Designing a Helical Minibinder for a Bacterial DUF1569 Domain

This site on a bacterial DUF1569 domain-containing protein posed a problem of mixed chemistry. A largely nonpolar helical surface lay beside loops bearing arginine and lysine, so a partner had to bury hydrocarbon while accommodating nearby positive charge.

Target sequence: MGDLHHLHHAPRPLRLRTFAEVLRELEHLDAARDTFVTPGWDVPHTLDHCARSITHSLHGFPVLKPAMFRATIGPVVFRIYDAMGRMRHDLSQEIPGDPIAPAAQTWEQAVTAMRERIHAFDRWTGPLQPHFAYGRLTKAQYERAHSMHVANHLAMWHYAT

Starting binder, 83 residues: DEEELEAILDILEALIDGDGMPQDPAELIEALFEAAGGDPRPLYRLFRLMKANGLPIPDEQYERFYRRYRRYRRRYRRRYRRR

The predicted pose of the binder on its target:
Amino acid sequence: MGDLHHLHHAPRPLRLRTFAEVLRELEHLDAARDTFVTPGWDVPHTLDHCARSITHSLHGFPVLKPAMFRATIGPVVFRIYDAMGRMRHDLSQEIPGDPIAPAAQTWEQAVTAMRERIHAFDRWTGPLQPHFAYGRLTKAQYERAHSMHVANHLAMWHYAT
Amino acid sequence: DEEELEAILDILEALIDGDGMPQDPAELIEALFEAAGGDPRPLYRLFRLMKANGLPIPDEQYERFYRRYRRYRRRYRRRYRRR
């Protein structure tokens, strides 16, 4: 154990770019359930937040950032994140108009919902809705955005191994 | 590389944390300079990305930025070429 660094844990170098990688990480999470340290939101709240973001990409975000932002700064921010393969200090930590709800889900319900939302996205053949900050994304870009979003939250978690 | 991209993100986050997105392109450019703390070097790369993505910034505002950037760079640039 690196005792000098225990109080100053940096985010893990977690890189997720596909839903297949996200699902694999969810399996690791489930298998190591009792060994996490989760600063900030607990697992059910974090997964609910991520799952709702996926749903909004299919059905619409309740509140969008101003059109100027979505046409200029937002797309540039996404392009930078996409090039790096990760997000940082997500500018959309809470989804506008969709604040973190009180925890009503169990761990099992949250993991199941996340898997179901990923499956629904994968099977979706309809139009995608603009991202509240990044504007219009293709399906491939949205998969990367959602995957990096999940990684950005999960990178703060530490396995006790 | 990633370090350069991180510096650009620092500037963009400082802008976003402020009083919101300026509506006027000239005001946007000034806000970006302020967010960059007076060092326009990361802004050169950022403005190239903005232009490459077809953002609605008039060419004259980009030229105004490039003139300001060249003045700044001249003060801090090495005078002799190296390999």

In the starting model, the binder's first helix laid Leu5, Ile8, Leu9, Leu12, Leu15 and Ile16 along the target surface running from Met84 to Phe69. Binder Glu2, Glu6, Asp10 and Glu13 formed salt bridges with target arginines, chiefly Arg86 and Arg88, and the binder's third helix and loops added flanking contacts.

All structures and changes in binding described here were computed predictions, and none was checked by experiment. Each variant was made by mutating the incumbent, the best binder up to that point, and was ranked against it.

1. The variant with E2Y and P22R ranked far worse. Binder Glu2 had formed salt bridges with target Arg15 and Arg86, which neutral tyrosine could not reproduce, while binder Pro22 had only grazed target Met68. Lost charge pairing or a loosened loop may have been responsible, but no reliable pose emerged to distinguish them.

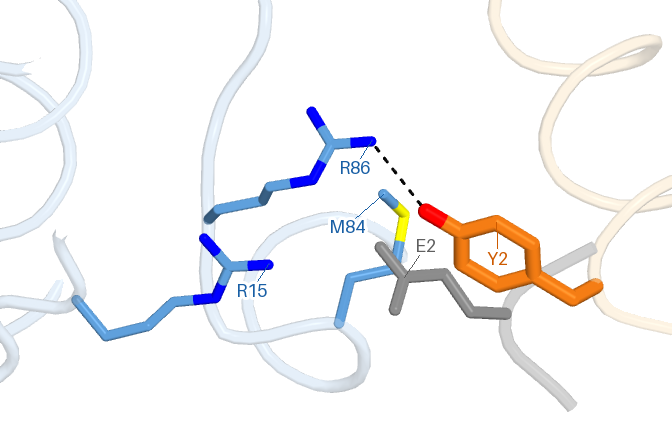
The E2Y site is shown with target Arg15, Met84 and Arg86, with the old side chain gray, the new one orange and target residues blue, as in all close-ups. These views use one predicted model apiece and draw its polar contacts as dashes; the text follows the consensus of the predictions, so the two can differ.

2. Combining L9F, M21Q and P22Q gave a variant that ranked far worse. Binder Leu9 had nestled among target Ile80, Tyr81, Met84 and Arg88, and binder Met21 had rested on target Met68 and Ile73. The mutations added bulk to the first patch and polarity to the second, both plausible costs, though the complex could not be modelled with confidence.

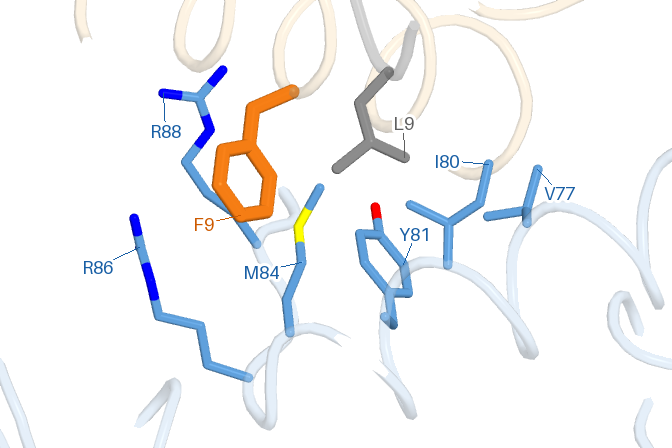
L9F is shown with target Val77, Ile80, Tyr81, Met84, Arg86 and Arg88.

3. With E13I and L49A, the binder ranked far worse. Its Glu13 had paired with target Arg88 and leaned on target Leu91, while its Leu49 had covered target Ile80. Isoleucine removed the charge and alanine removed most of a packing side chain. The resulting placement was too uncertain to show which mattered more.

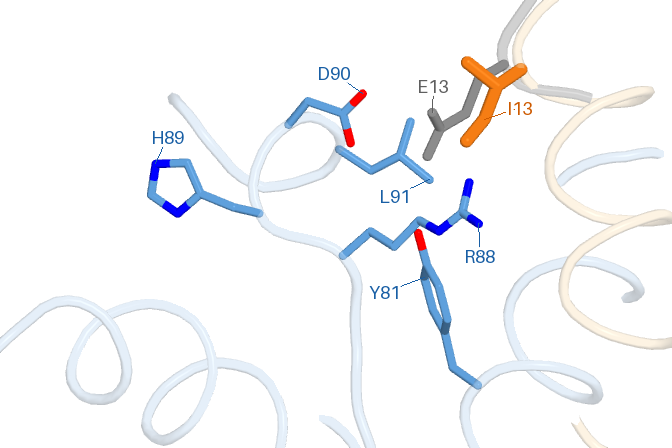
E13I is shown with target Tyr81, Arg88, His89, Asp90 and Leu91.

4. The mutations L5F, L9D and L15R together ranked far worse. All three binder leucines had faced nonpolar target residues: Leu5 and Leu9 met Ile80 and Met84, and Leu15 met Ile73. No dependable pose was found. Burying aspartate and arginine there would mean stripping water from charged groups, a likely penalty.

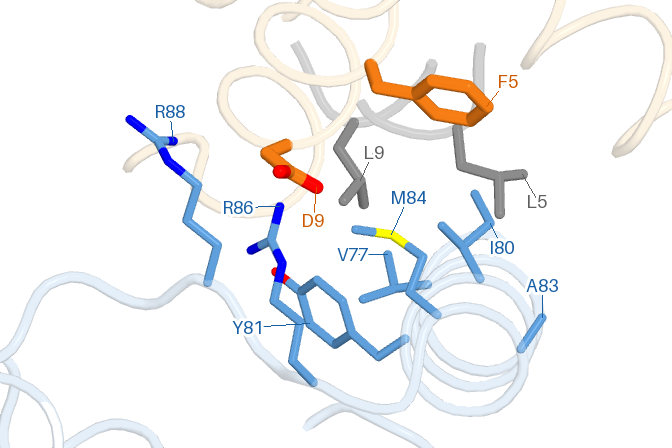
L9D and L5F are shown with target Val77, Ile80, Tyr81, Ala83, Met84, Arg86 and Arg88.

5. A variant carrying I57V, Y66K and R70E ranked worse. None of these binder positions touched the target consistently, before or after. Nevertheless, binder Leu15 lost target Ile73, binder Leu55 moved from target Thr72 to Val76, and binder Leu28 gained target Met68. The effect was presumably indirect, perhaps through the binder's own packing.

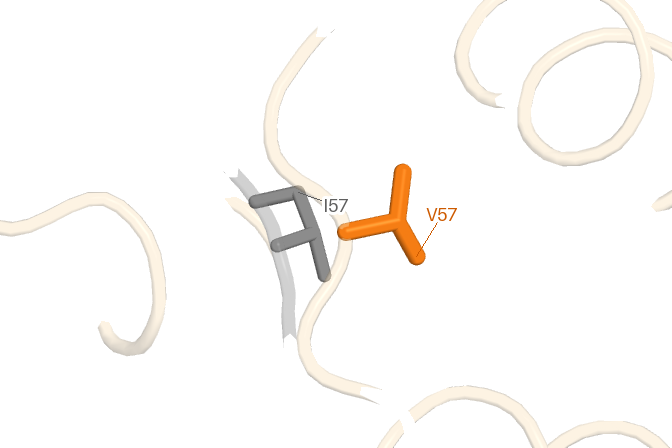
I57V is shown with the old binder laid onto the new pose and no target residue near enough to draw.

6. The pair E13D and L55M ranked about the same, and the incumbent stayed. The shorter binder Asp13 kept the salt bridge to target Arg88 but no longer reached target Leu91. In the loop, binder Met55 lay against target Thr72 as leucine had. Both mutations conserved the side chain's character, which probably explained the tolerance.

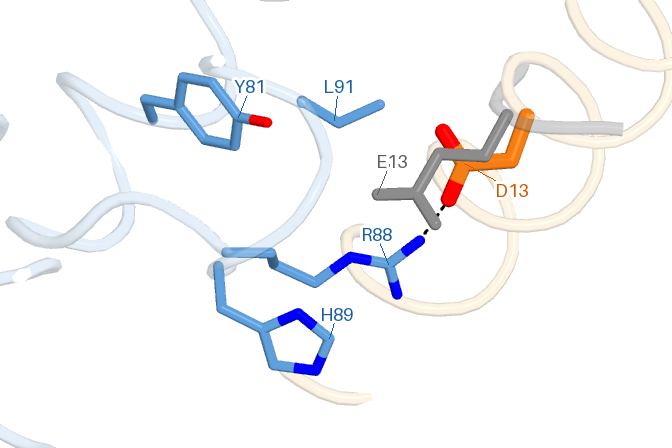
E13D is shown with target Tyr81, Arg88, His89 and Leu91.

7. When E6D, L9V and L49G were introduced, the variant ranked far worse. Binder Glu6 had bridged target Arg86 and Arg88, while binder Leu9 and Leu49 had both packed against target Ile80. Every replacement was smaller, and valine and glycine also suit helices less well than leucine. Thinner packing was a reasonable suspect, although the model gave no trustworthy arrangement.

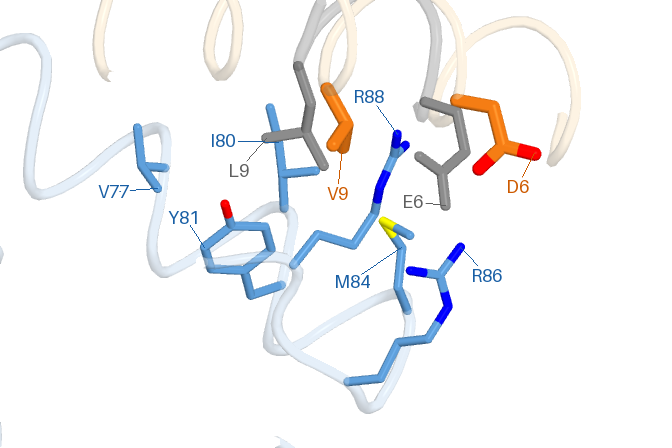
L9V and E6D are shown with target Val77, Ile80, Tyr81, Met84, Arg86 and Arg88.

8. The combination of E6D, E13S and A52P ranked worse. Binder Asp6 still paired with target Arg86 and Arg88, but binder Ser13 touched Arg88 without a salt bridge. The pose shifted, taking binder Leu5, Ile8 and Leu9 off target Ile80 and bringing binder Leu12 onto it. Binder Pro52 made no steady contact, though it may have distorted the third helix.

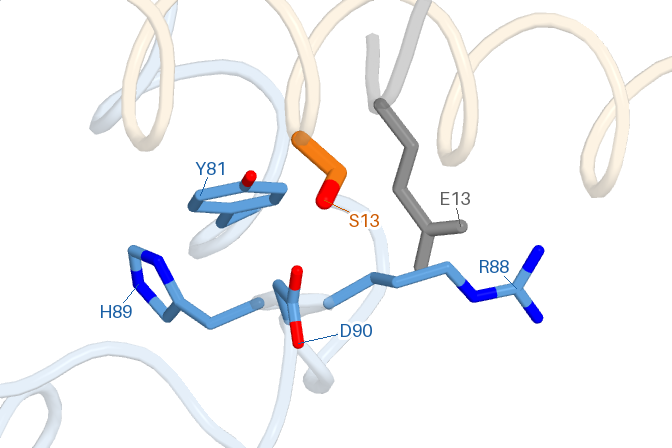
E13S is shown with target Tyr81, Arg88, His89 and Asp90, with the old binder laid onto the new pose.

9. Pairing L9F with N53D produced a variant that ranked worse. Binder Asp53 turned a hydrogen bond with target Arg79 into a salt bridge. Binder Phe9 reached target Arg86 and Met87 but gave up Ile80 and the backbone hydrogen bond to Arg88. Elsewhere, binder Glu2, Leu12 and Met21 lost target Arg86, Ile73 and Met68, respectively, suggesting that the ring may have unseated the helix.

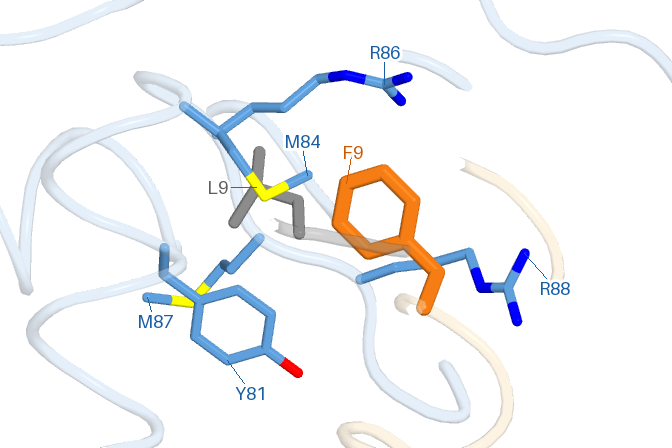
L9F is shown with target Tyr81, Met84, Arg86, Met87 and Arg88, with the old binder laid onto the new pose.

10. The variant bearing I16W and N53V ranked far better and became the incumbent. Binder Ile16 had touched target Phe69, Ile73 and Leu91. Tryptophan relinquished Ile73 but extended to target Lys65, Val77, Ala133 and Tyr134, its broad ring apparently filling space that isoleucine had left open. Binder Val53 lost the hydrogen bond to target Arg79 but packed against that residue and Val76. Either mutation, or both, could have supplied the gain.

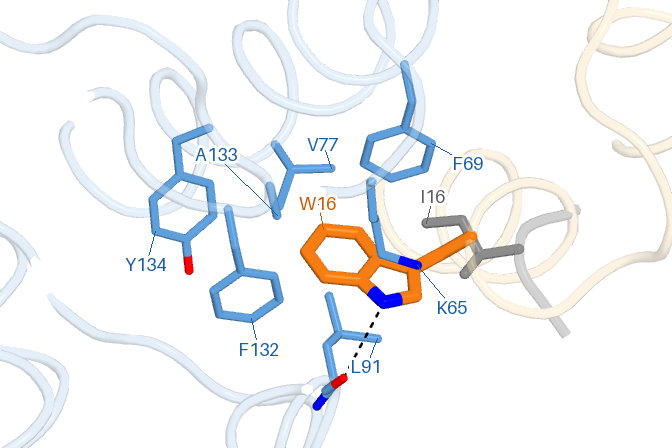
I16W is shown with target Lys65, Phe69, Val77, Leu91, Phe132, Ala133 and Tyr134.

11. Adding L12Y and E13R gave a binder that ranked far worse, with no credible pose. Its Leu12 had fitted against target Ile73, Val76 and Val77, where tyrosine may have been too large or too polar. Its Glu13 had by now rested only on target Leu91, and arginine there would have brought positive charge near target Arg88.

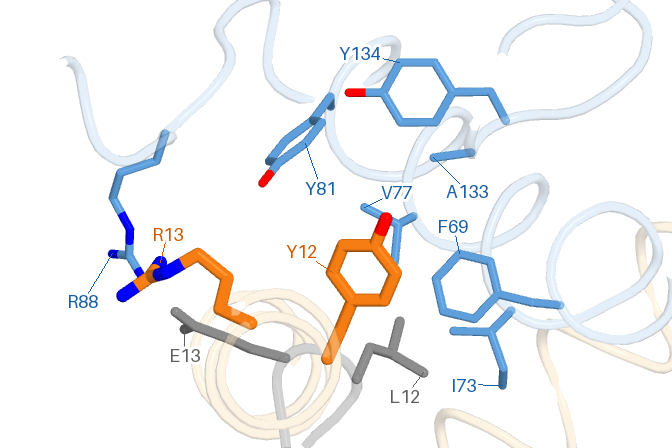
L12Y and E13R are shown with target Phe69, Ile73, Val77, Tyr81, Arg88, Ala133 and Tyr134.

12. Together, E6D, W16Y and P25K ranked far worse. Of tryptophan's partners, binder Tyr16 retained only target Phe69. Binder Asp6 held target Arg88 but lost Arg86, while binder Lys25 touched target Met68 as proline had. Binder Met21 also left target Ile73, and binder Pro56 left target Ala71. The extensive losses at position 16 suggested that a smaller aromatic ring could not span this pocket.

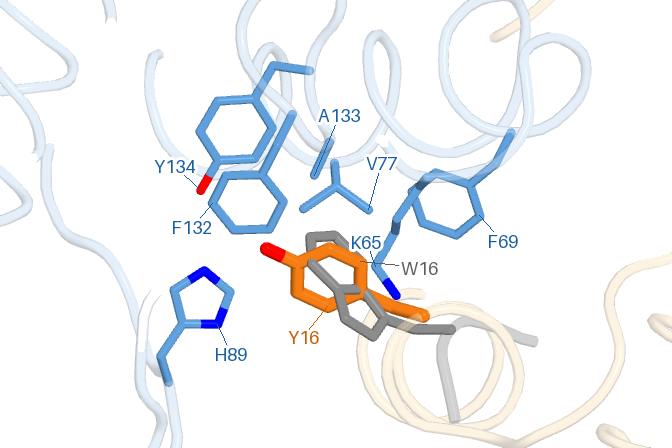
W16Y is shown with target Lys65, Phe69, Val77, His89, Phe132, Ala133 and Tyr134.

13. With M21R and L49M, the variant ranked worse. Binder Met21 had covered target Met68, Phe69 and Ile73, whereas arginine left that patch for target Pro66. Binder Met49 preserved the contact with target Ile80. A charged group may have suited the nonpolar patch poorly, although a subtler cost from methionine could not be excluded.

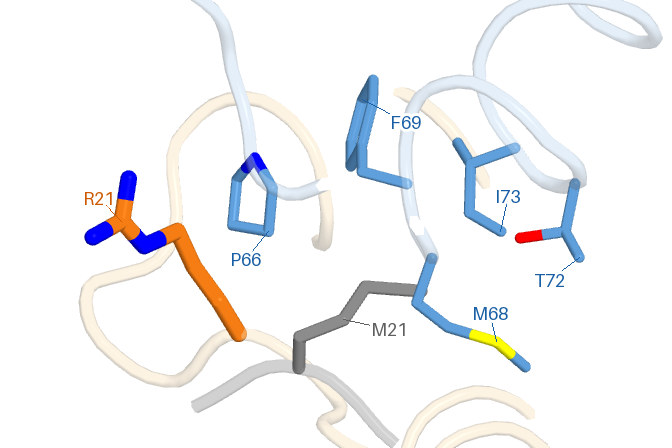
M21R is shown with target Pro66, Met68, Phe69, Thr72 and Ile73.

14. The mutations E13D and L49F ranked worse. Binder Asp13 gained a salt bridge to target Arg88 while keeping Leu91, and binder Phe49 added target Arg79 to its contact with Ile80. These added contacts did not explain the decline. Since E13D had been tolerated in variant 6, on an earlier incumbent, suspicion fell tentatively on the bulky phenylalanine.

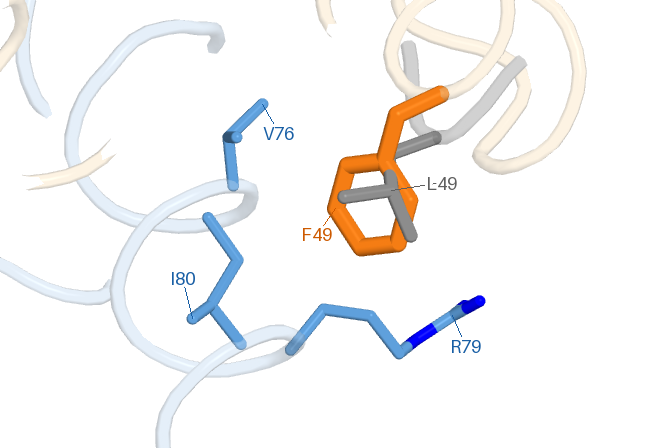
L49F is shown with target Val76, Arg79 and Ile80.

15. A binder containing E6K and P56R ranked worse. Its Glu6 had formed salt bridges with target Arg86 and Arg88, but lysine merely brushed Arg88. Its Pro56 had packed against target Ala71, and arginine found no lasting partner. Charge reversal beside the target's arginines was a likely cost, possibly compounded by the lost loop contact.

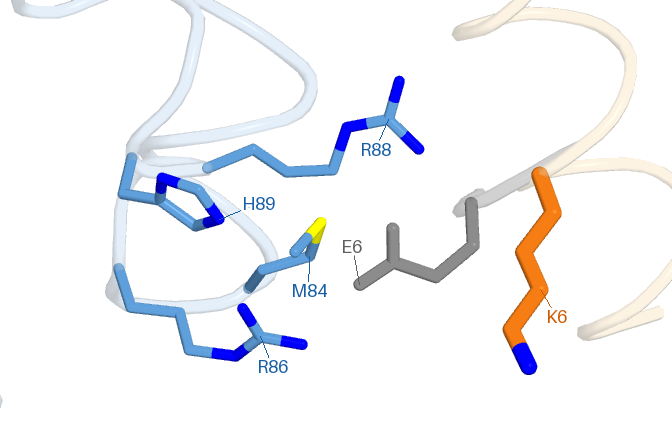
E6K is shown with target Met84, Arg86, Arg88 and His89.

16. The variant combining E2A and L5K ranked worse. Binder Ala2 lost glutamate's salt bridge to target Arg86 and its contact with Met84. Binder Lys5 still lay on target Ile80 and Met84, presumably through its hydrocarbon stem. Both mutations made this end of the helix more positive, probably a poor match for the neighboring target arginines.

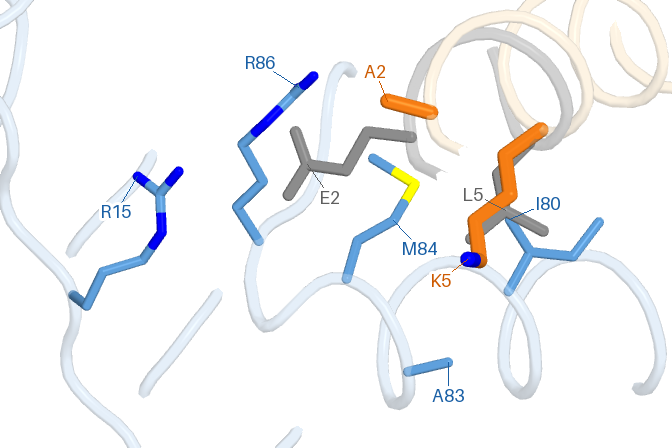
L5K and E2A are shown with target Arg15, Ile80, Ala83, Met84 and Arg86.

17. Introducing L5M, W16E and Q61E yielded a variant that ranked far worse. Binder Met5 kept target Ile80 and Met84 and added Ala83, while binder position 61 remained without steady contact. Binder Glu16 formed a salt bridge with target Lys65 and touched Phe69, but lost Val77, Leu91, Ala133 and Tyr134. As in variant 12, the decline accompanied removal of tryptophan, and the ion pair apparently could not replace its packing.

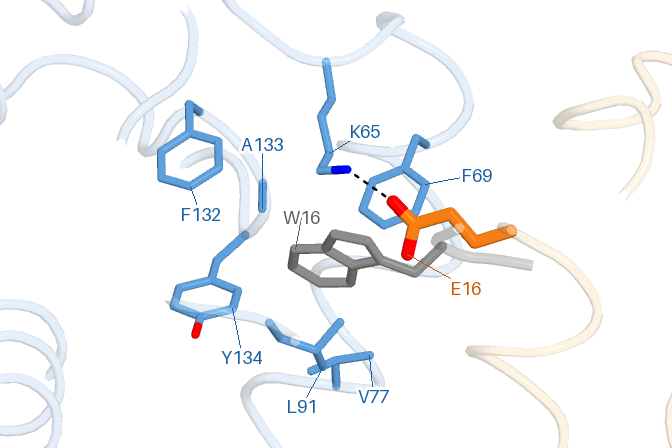
W16E is shown with target Lys65, Phe69, Val77, Leu91, Phe132, Ala133 and Tyr134.

18. The set E13L, P22I and D24T ranked better and replaced the incumbent. Binder Leu13 exchanged glutamate's contact with target Leu91 for light touches on Val77, Tyr81, Arg88 and His89. Binder Ile22 and Thr24 grazed target Met68, as their predecessors had, and Ile22 also brushed Ile73. Binder Met21 lost target Met68, Phe69 and Ile73. The contacts offered no clear explanation, though removing two acids may have made the interface's edge easier to shield from water.

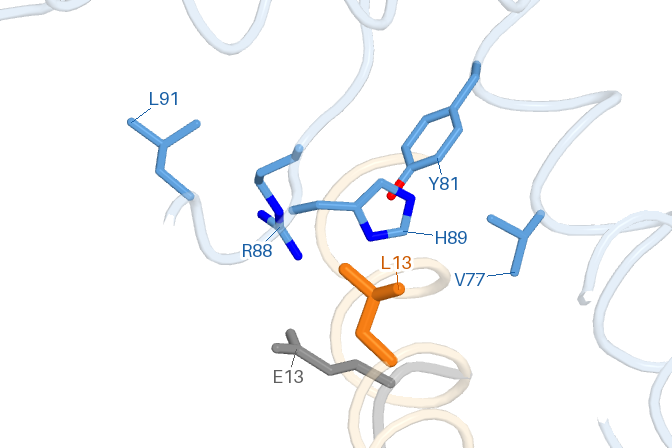
E13L is shown with target Val77, Tyr81, Arg88, His89 and Leu91.

Variant 18 was the best design overall, carrying I16W and N53V together with E13L, P22I and D24T. It ranked far better than the starting binder, and its interface was predicted with confidence.

Final binder: DEEELEAILDILLALWDGDGMIQTPAELIEALFEAAGGDPRPLYRLFRLMKAVGLPIPDEQYERFYRRYRRYRRRYRRRYRRR

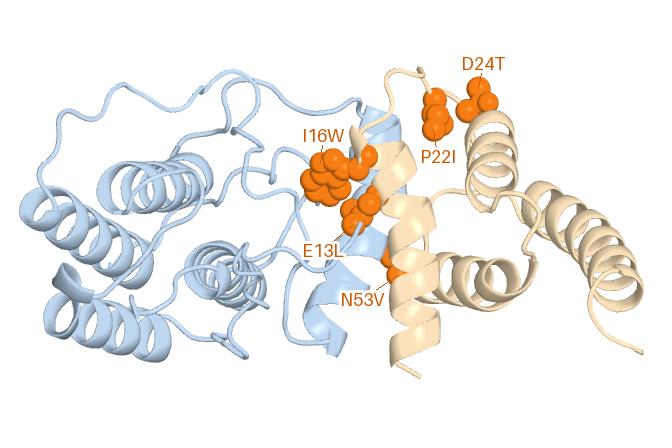
The whole final complex is shown with the target pale blue, the binder pale orange and the side chains that differ from the start as orange spheres.

For this target, the predictions favored a helix with an aliphatic face and a large aromatic anchor. Binder Leu5, Ile8, Leu9, Leu12 and Leu15 covered the target surface from Ile73 to Met84, supported by binder Leu49 on target Ile80. Binder Trp16 finally sat among target Lys65, Phe69, Val77, His89, Phe132, Ala133 and Tyr134, with a backbone hydrogen bond to Lys65. Around this core, binder Pro25, Leu28, Val53, Leu55 and Pro56 provided nonpolar cover for target Met68, Ala71, Thr72, Ile73, Val76 and the side chain of Arg79.

The predictions also favored acids at binder positions 2 and 6, which joined binder Asp10 in pairing with target Arg86 and Arg88. Binder position 13 did not require an acid and accepted leucine. The changes to avoid, inferred from variants that always carried several mutations, were charge on the nonpolar face, positive residues near the target's arginines, larger or smaller replacements for binder Leu9 and Leu49, tyrosine at binder position 12, and the loss of binder Trp16, even in exchange for a salt bridge.